The target is adenylyl-sulfate kinase from Pseudomonadota.

Target sequence: MLVVLSGLPGTGKSTIAKLLSAKRSATYVRVDEIESVLIRDTSLGRDIGPAGYIVAFSIARSNLACGNLVIADSVNPVPESRQGWRNAAEESGAAVLEVEVVCSDEDEHRRRVEARSANIADLELPTWEMVKTRDYAPWATTRLVIDTARLSPEEAVAEIGKRIDAVPLVKNSD

Starting binder sequence: MDDLLEELLEKLEEFLEAYDIGDPGFDEALDALFEELEEMVDRSLDSPEDRREYKRLLFFFKLMIRMRRWRSQ

The predicted pose of the binder on its target:
């Protein structure tokens, strides 16, 4: 099964993703981490296009084919990145759960975005203005919405866990 | 087959020359283009396997362009 956590920077998405991954002993795939490594530790330069997503989709497919639970963590700001995760699950014969993480408290969301330090060297961190003004594509498909202004990380993990437990695992081996 | 790939790339190049990534309506125009490109693939190829391969290629080009637009904002 693939669980896709999507959302703008600063919504608390990665906190939820890490807690869920630890609790379920899942494979954790974070696109920002892949991009940071590509920028910092290779000669590719800072314009890596969709490379972080392409690598992440491949890792997800391999783990899903092994029958592993995969937690994918990325912004997914465009329909095509979201469709890429669905394609990875479909190609592996796995179910997908799509989760949108939001923070409806604008002051808290701003505070989280602005409080981010240079913890991820060589990765360009978005400003609050970028987060507010960039066109985050509306969701055209059904998804679970988690609002971190209303739910603690633990409550969010519990809610996602209920949805995981409601879906039968698809066996990918003969 | 080489003719199909060349035709697809020509239409993509024409689009990128006609539209700046920051233009209003870029996203809608990009959607319309890739719908046309997928129709060209369906018309030009009978094999489901070949169609799937070309549509996967189109998907990666579309994702690349969308992510560049997102990051340019």
């Amino acid at each position: 099964m693939l669980v896709v956590l999507s959302g703008l920077p600063g919504t608390g998405k990665s906190t939820i993703a890490k807690l869920l991954s630890a609790k379920r002993s899942a494979t954790y795939v974070r696109v920002d981490e892949i991009e940071s490594v590509l920028i910092r530790d290779t000669s590719l330069g800072r314009d890596i296009g969709p490379a972080g997503y392409i690598v992440a989709f491949s890792i997800a497919r391999s783990n899903l084919a092994c029958g592993n639970l995969v937690i994918a963590d990325s912004v997914n700001p465009v329909p095509e990145s979201r469709q890429g995760w669905r394609n990875a699950a479909e190609e592996s014969g796995a179910a997908v759960l799509e989760v949108e993480v939001v923070c409806s408290d604008e002051d808290e969301h701003r505070r989280r975005v602005e409080a981010r330090s240079a913890n991820i060297a060589d990765l360009e961190l978005p400003t609050w203005e970028m987060v507010k003004t960039r066109d985050y594509a509306p969701w055209a498909t059904t998804r679970l919405v988690i609002d971190t202004a209303r739910l603690s990380p633990e409550e969010a993990v519990a809610e996602i866990g209920k949805r995981i437990d409601a879906v039968p695992l698809v066996k990918n081996s003969d | 087959m080489d003719d199909l790939l060349e035709e697809l790339l020509e239409k993509l190049e024409e689009f990128l020359e006609a539209y700046d990534i920051g233009d209003p309506g870029f996203d809608e125009a990009l959607d319309a283009l890739f719908e046309e490109l997928e129709e060209m693939v369906d018309r030009s190829l009978d094999s489901p396997e070949d169609r799937r391969e070309y549509k996967r290629l189109l998907f990666f080009f579309k994702l690349m362009i969308r992510m560049r637009r997102w990051r340019s904002q």

All structures and binding effects described here, however plausible, are computed predictions and have not been measured.

## Mutant 1: K62L, M64Q, R66Y

If K62L, M64Q and R66Y are tested together, the mutant is predicted to come out behind the starting design. All three positions lie on the binder's third helix, where Lys62 and Arg66 form salt bridges with target Glu80. Leucine and tyrosine still rest against that glutamate but cannot pair with its charge, while Gln64 keeps the contact Met64 made with target Pro50. The lost charge pairing is the likeliest cause, and the starting design is retained.

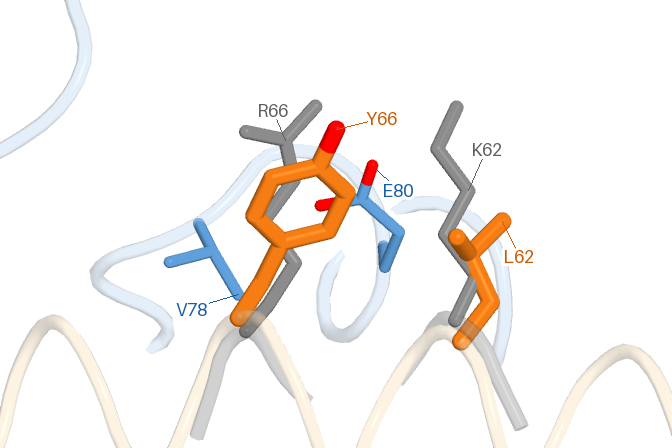
R66Y and K62L beside target Val78 and Glu80, with old side chains in gray, new ones in orange and target residues in blue. The close-ups each come from a single predicted structure, whose polar contacts are dashed; the text follows the consensus of the predictions, so the two can differ.

## Mutant 2: L63R, R66K

Predicted affinity for the target after L63R and R66K is greatly reduced, and the mutant cannot be placed on the target with confidence. Binder Leu63 had rested against target Pro50, Glu80 and Ser81. Arginine would bring a long, charged side chain into this partly nonpolar site, and lysine at position 66 keeps the charge but has less reach toward Glu80. Either could contribute, and neither is kept.

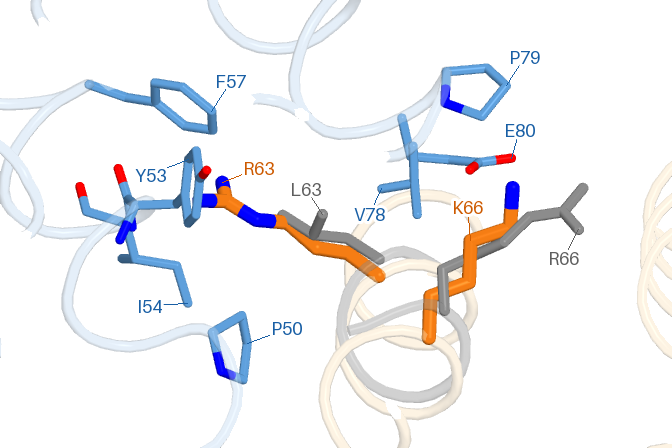
L63R and R66K, laid onto the earlier design's pose, near target Pro50, Tyr53, Phe57, Val78 and Glu80.

## Mutant 3: F59Q, R66M, Q73D

Relative to the starting design, F59Q, R66M and Q73D make a far poorer predicted binder. Binder Phe59 had covered target Glu80, Gln83 and Gly84, whereas glutamine instead hydrogen-bonds to target Asn87. Met66 stays against target Val78 and Glu80 without the salt bridge. At the binder's C-terminus, Asp73 pairs with target Arg134 but gives up the hydrogen bond from Gln73 to the backbone of target Asp135. The new polar contacts apparently do not make up for those lost, and the starting design stands.

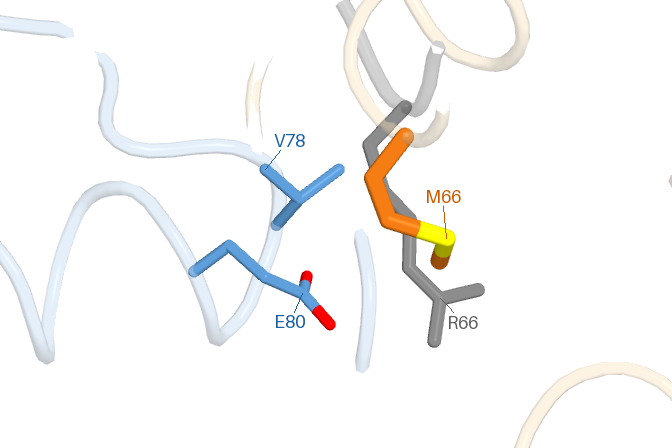
R66M beside target Val78 and Glu80.

## Mutant 4: L63F, W70Y

With L63F and W70Y in place, modelled binding to the target rises. Binder Phe63 keeps the contacts of leucine and also reaches target Tyr53, Phe57 and Val78, suggesting that the larger ring fills a hydrophobic patch more completely. Tyr70 remains against target Pro77 and Arg134, exchanging tryptophan's contact with Val75 for one with Asp135. Nearby, binder Met67 picks up target Val78, and Gln73 adds a hydrogen bond to Asp135. The substitutions cannot be credited separately, and both are carried forward in what becomes the best design so far.

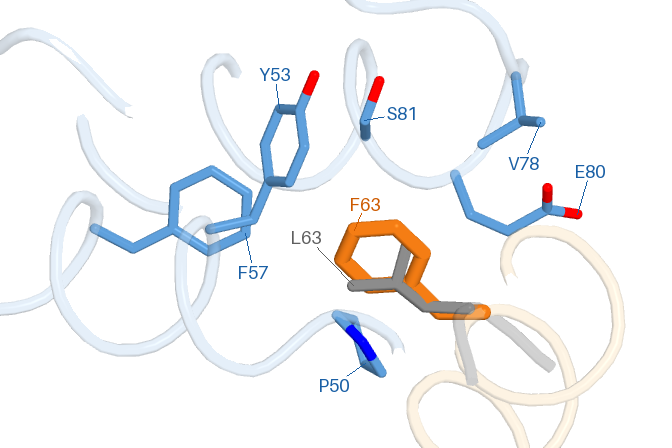
L63F among target Pro50, Tyr53, Phe57, Val78, Glu80 and Ser81.

## Mutant 5: R69N, R71Q

The expected effect of R69N and R71Q on binding is to weaken it relative to the best design so far. Near the end of the third helix, binder Arg69 had formed a salt bridge with target Asp135, while Arg71 paired with target Glu35 and hydrogen-bonded to the backbone of Gly49. Asn69 makes no lasting contact, and Gln71 only grazes target Asp47 and Gly49. Binder Gln73 also loses its hydrogen bonds to Asp135. The short, neutral amides seem unable to hold this end of the helix against the acidic residues, so both arginines stay.

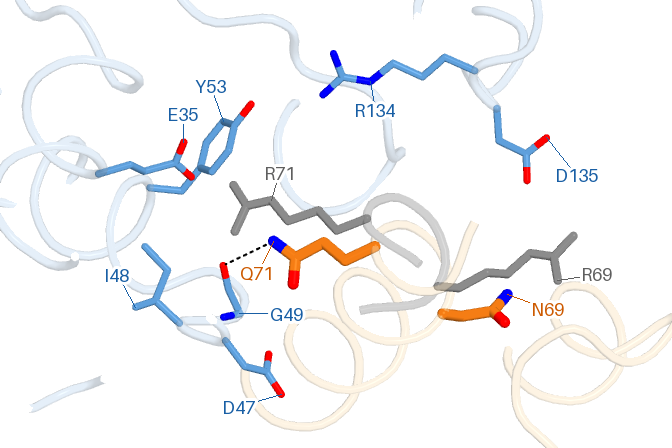
R71Q and R69N near target Glu35, Asp47, Gly49, Arg134 and Asp135.

## Mutant 6: F59L, F63L

A mutant carrying F59L and F63L is predicted to fall behind the best design so far. Binder Leu59 keeps target Glu80 and Gln83 but no longer reaches Gly84. Returning position 63 to leucine gives up target Tyr53, Phe57 and Val78. The result fits the idea that an aromatic ring covers this patch better, although the change at position 59 may share responsibility. Both phenylalanines are retained.

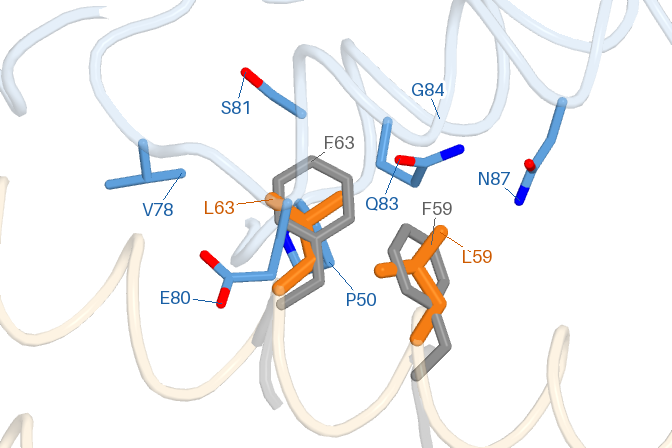
F63L and F59L near target Pro50, Val78, Glu80, Ser81, Gln83 and Gly84.

## Mutant 7: F63G, M67F, Q73L

After F63G, M67F and Q73L, computed affinity is sharply reduced, and no reliable binding mode emerges. Glycine removes the binder ring at the center of the hydrophobic patch and tends to destabilize helices. Phe67 puts a rigid ring where flexible methionine lay against target Pro77 and Val78, and the Leu73 side chain cannot hydrogen-bond to target Asp135. These are plausible but inseparable causes, and the mutant is dropped.

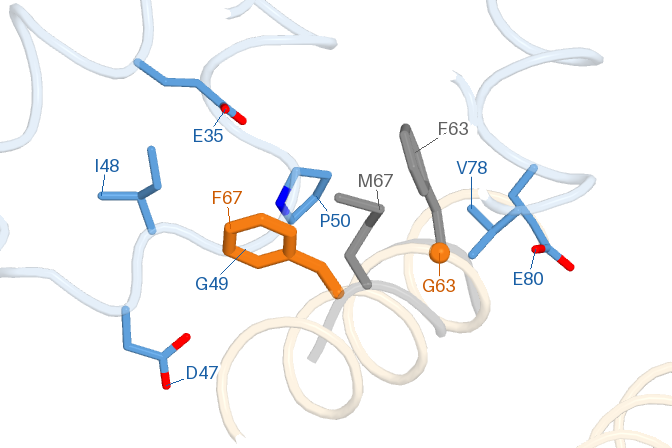
M67F and F63G, laid onto the earlier design's pose, near target Glu35, Gly49, Pro50, Val78 and Glu80.

## Mutant 8: F60A, R66M, Q73N

Compared with the best design so far, F60A, R66M and Q73N yield a much poorer predicted binder, whose position on the target is uncertain. Binder Phe60 had touched target Ile54, which alanine may be too small to reach. Met66 cannot form a salt bridge with target Glu80, and asparagine shortens the side chain that engaged target Arg134 and Asp135. Losses spread along the interface may add up, and none of the substitutions is adopted.

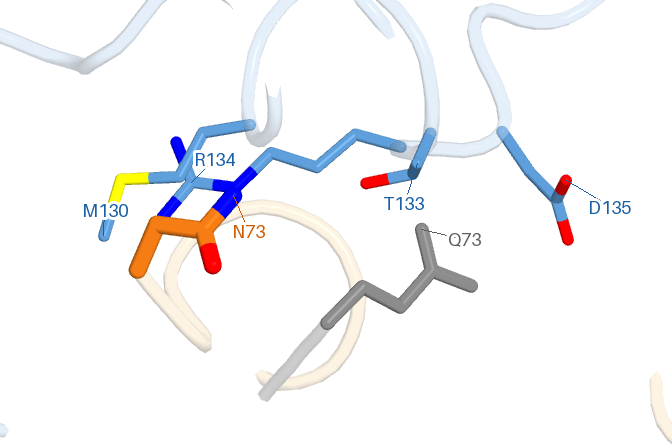
Q73N, laid onto the earlier design's pose, near target Met130, Thr133, Arg134 and Asp135.

## Mutant 9: F63T, M64P, Y70F

When F63T, M64P and Y70F are introduced, modelled binding drops steeply, leaving no dependable picture of the complex. Threonine is probably too small and polar to replace binder Phe63 against target Tyr53 and Phe57. Proline at position 64, facing target Pro50, lacks the backbone amide hydrogen needed within a helix and may kink it. Phe70 removes a hydroxyl near target Arg134 and Asp135. The best design so far is unchanged.

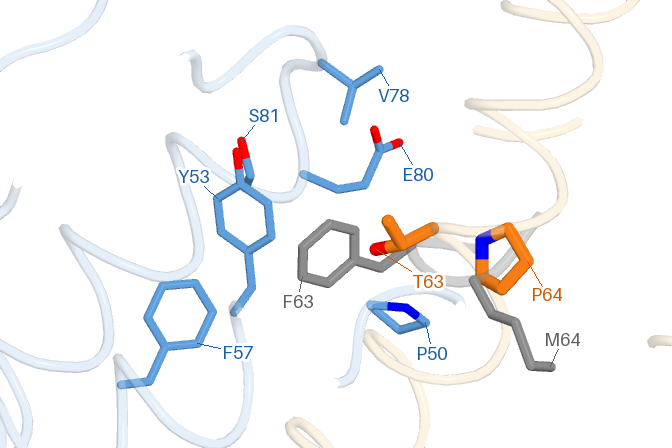
F63T and M64P near target Pro50, Tyr53, Phe57, Val78, Glu80 and Ser81.

## Mutant 10: D27N, F60L, M64A

What D27N, F60L and M64A are predicted to do to binding is strengthen it. Asp27, on the binder's second helix, had sat close to the like charge of target Asp135, whereas asparagine is neutral and hydrogen-bonds to it. Leu60 and Ala64 preserve the contacts with target Ile54 and Pro50, respectively, using smaller side chains that suit a helix. Relief of repulsion is an appealing explanation, though D27N is not tested alone. All three are carried forward in the new best design so far.

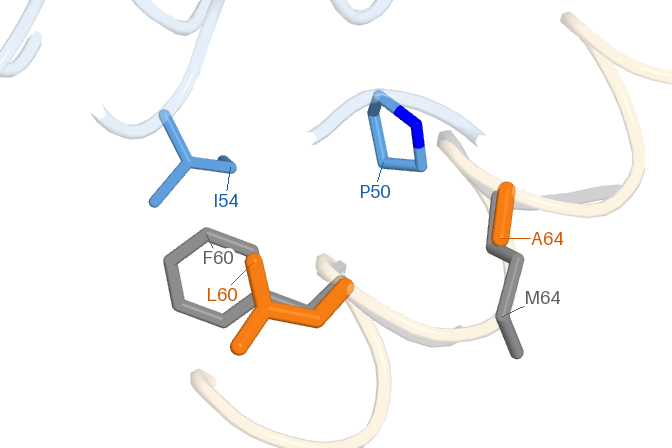
F60L and M64A beside target Pro50 and Ile54.

## Mutant 11: L9Q, S44T, E49A

If L9Q, S44T and E49A are tested, the prediction is that they come out about level with the best design so far. These binder positions lie on the first, second and third helices, respectively, and none has a persistent contact with the target before or after substitution. That probably explains the lack of effect, and they are not carried forward.

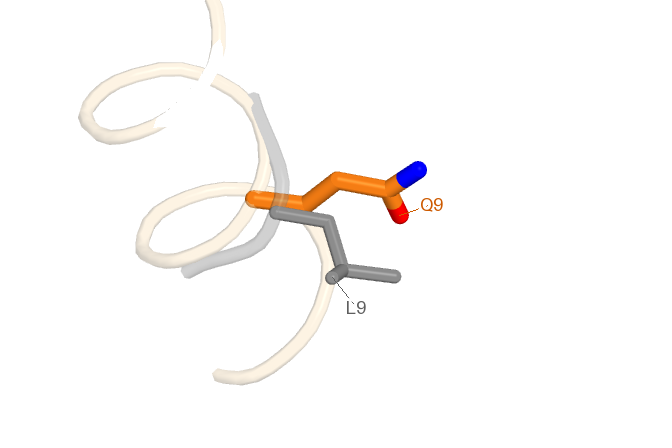
L9Q, with no target residue close enough to be drawn.

## Mutant 12: R66Q, Y70F

Expected affinity after R66Q and Y70F is greatly reduced. Binder Gln66 still lies against target Val78 and Glu80, but the salt bridge is gone. Phe70 touches the same target residues as tyrosine did (Pro77, Arg134 and Asp135), so the contacts reveal no role for the missing hydroxyl. The lost charge is the more evident explanation, although it may not account for so large a decline. Arg66 and Tyr70 are kept.

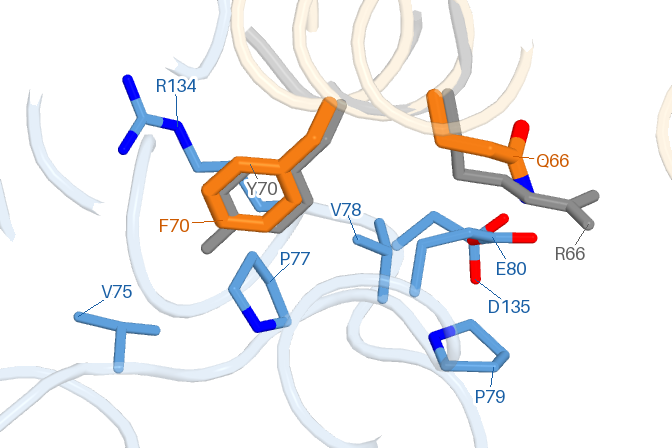
Y70F and R66Q near target Pro77, Val78, Glu80, Arg134 and Asp135.

## Mutant 13: E17A, D46G, S72A

Relative to the best design so far, E17A, D46G and S72A give a roughly equivalent predicted binder. The positions, in the binder's first helix, a loop and the end of the third helix, do not engage the target in either form. A salt bridge appears between binder Arg68 and target Asp47 without evident benefit, and the substitutions are set aside.

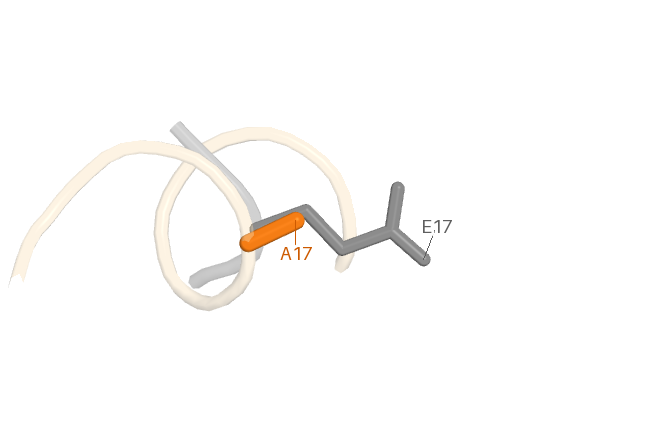
E17A, with no target residue near enough to show.

## Mutant 14: A18G, E28A

With A18G and E28A, modelled binding holds about steady. Neither position 18 on the binder's first helix nor position 28 on its second makes sustained contact with the target, before or after. The best design so far is retained.

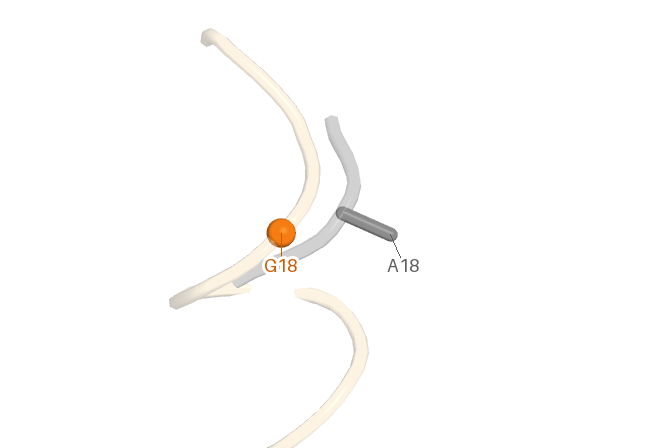
A18G, with no target residue in drawing range.

## Mutant 15: N27S, F63Y, R71K

The predicted effect of N27S, F63Y and R71K on binding is to weaken it greatly. Binder Ser27 loses the hydrogen bond to target Asp135. Tyr63 no longer touches target Ile54 and Phe57, perhaps because its hydroxyl is ill suited to that nonpolar surface. Lys71, despite its positive charge, loses both the salt bridge to target Glu35 and the hydrogen bond to Gly49, and merely brushes Arg134. Binder Arg68 again pairs with target Asp47, evidently without compensating, and the mutant is not kept.

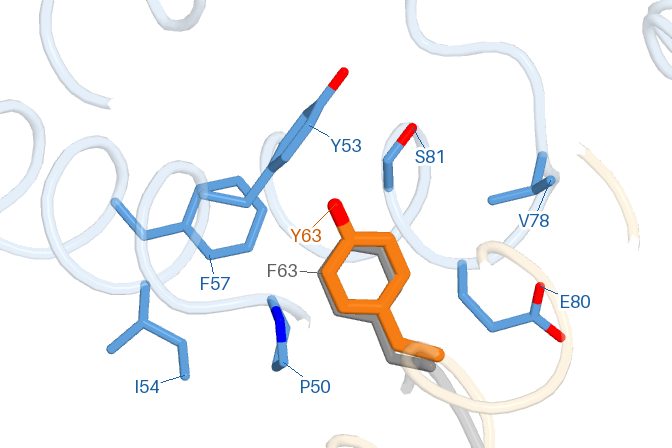
F63Y among target Pro50, Tyr53, Ile54, Phe57, Val78, Glu80 and Ser81.

## Final design

The best design overall is mutant 10, which carries D27N, F60L, L63F, M64A and W70Y. It has a confidently modelled interface and is predicted to bind better than the starting design.

Final binder sequence: MDDLLEELLEKLEEFLEAYDIGDPGFNEALDALFEELEEMVDRSLDSPEDRREYKRLLFLFKFAIRMRRYRSQ

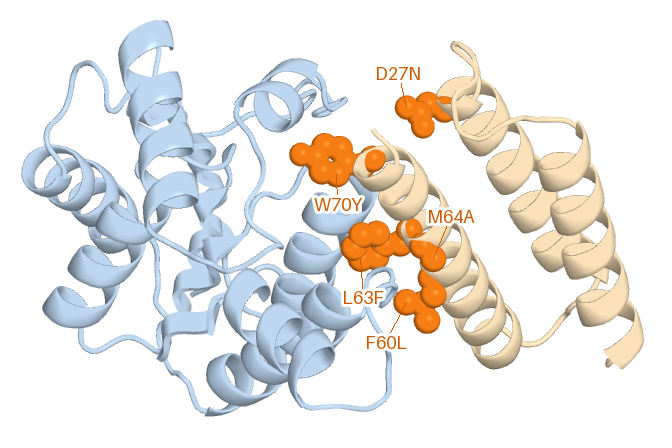
The whole final complex, with the target in pale blue, the binder in pale orange and side chains that differ from the start as orange spheres.

The predictions favor a binder helix with a hydrophobic center and positive charges on either side, though every inference rests on combined substitutions. Binder Phe63 fills the patch around target Pro50, Tyr53, Ile54, Phe57 and Val78, supported by Phe59 and Met67, while leucine at 60 and alanine at 64 suffice. Binder Lys62 and Arg66 pair with target Glu80, Arg69 with Asp135, and Arg71 with Glu35. Around target Arg134 and Asp135, the preferred binder residues are neutral and able to hydrogen-bond: Asn27, Tyr70 and Gln73.

The predictions argue against smaller or more polar residues at binder position 63, proline within the binding helix, acidic side chains near target Asp135, and replacing the interface arginines, even with lysine. The substitutions tried away from the interface offer no predicted gain.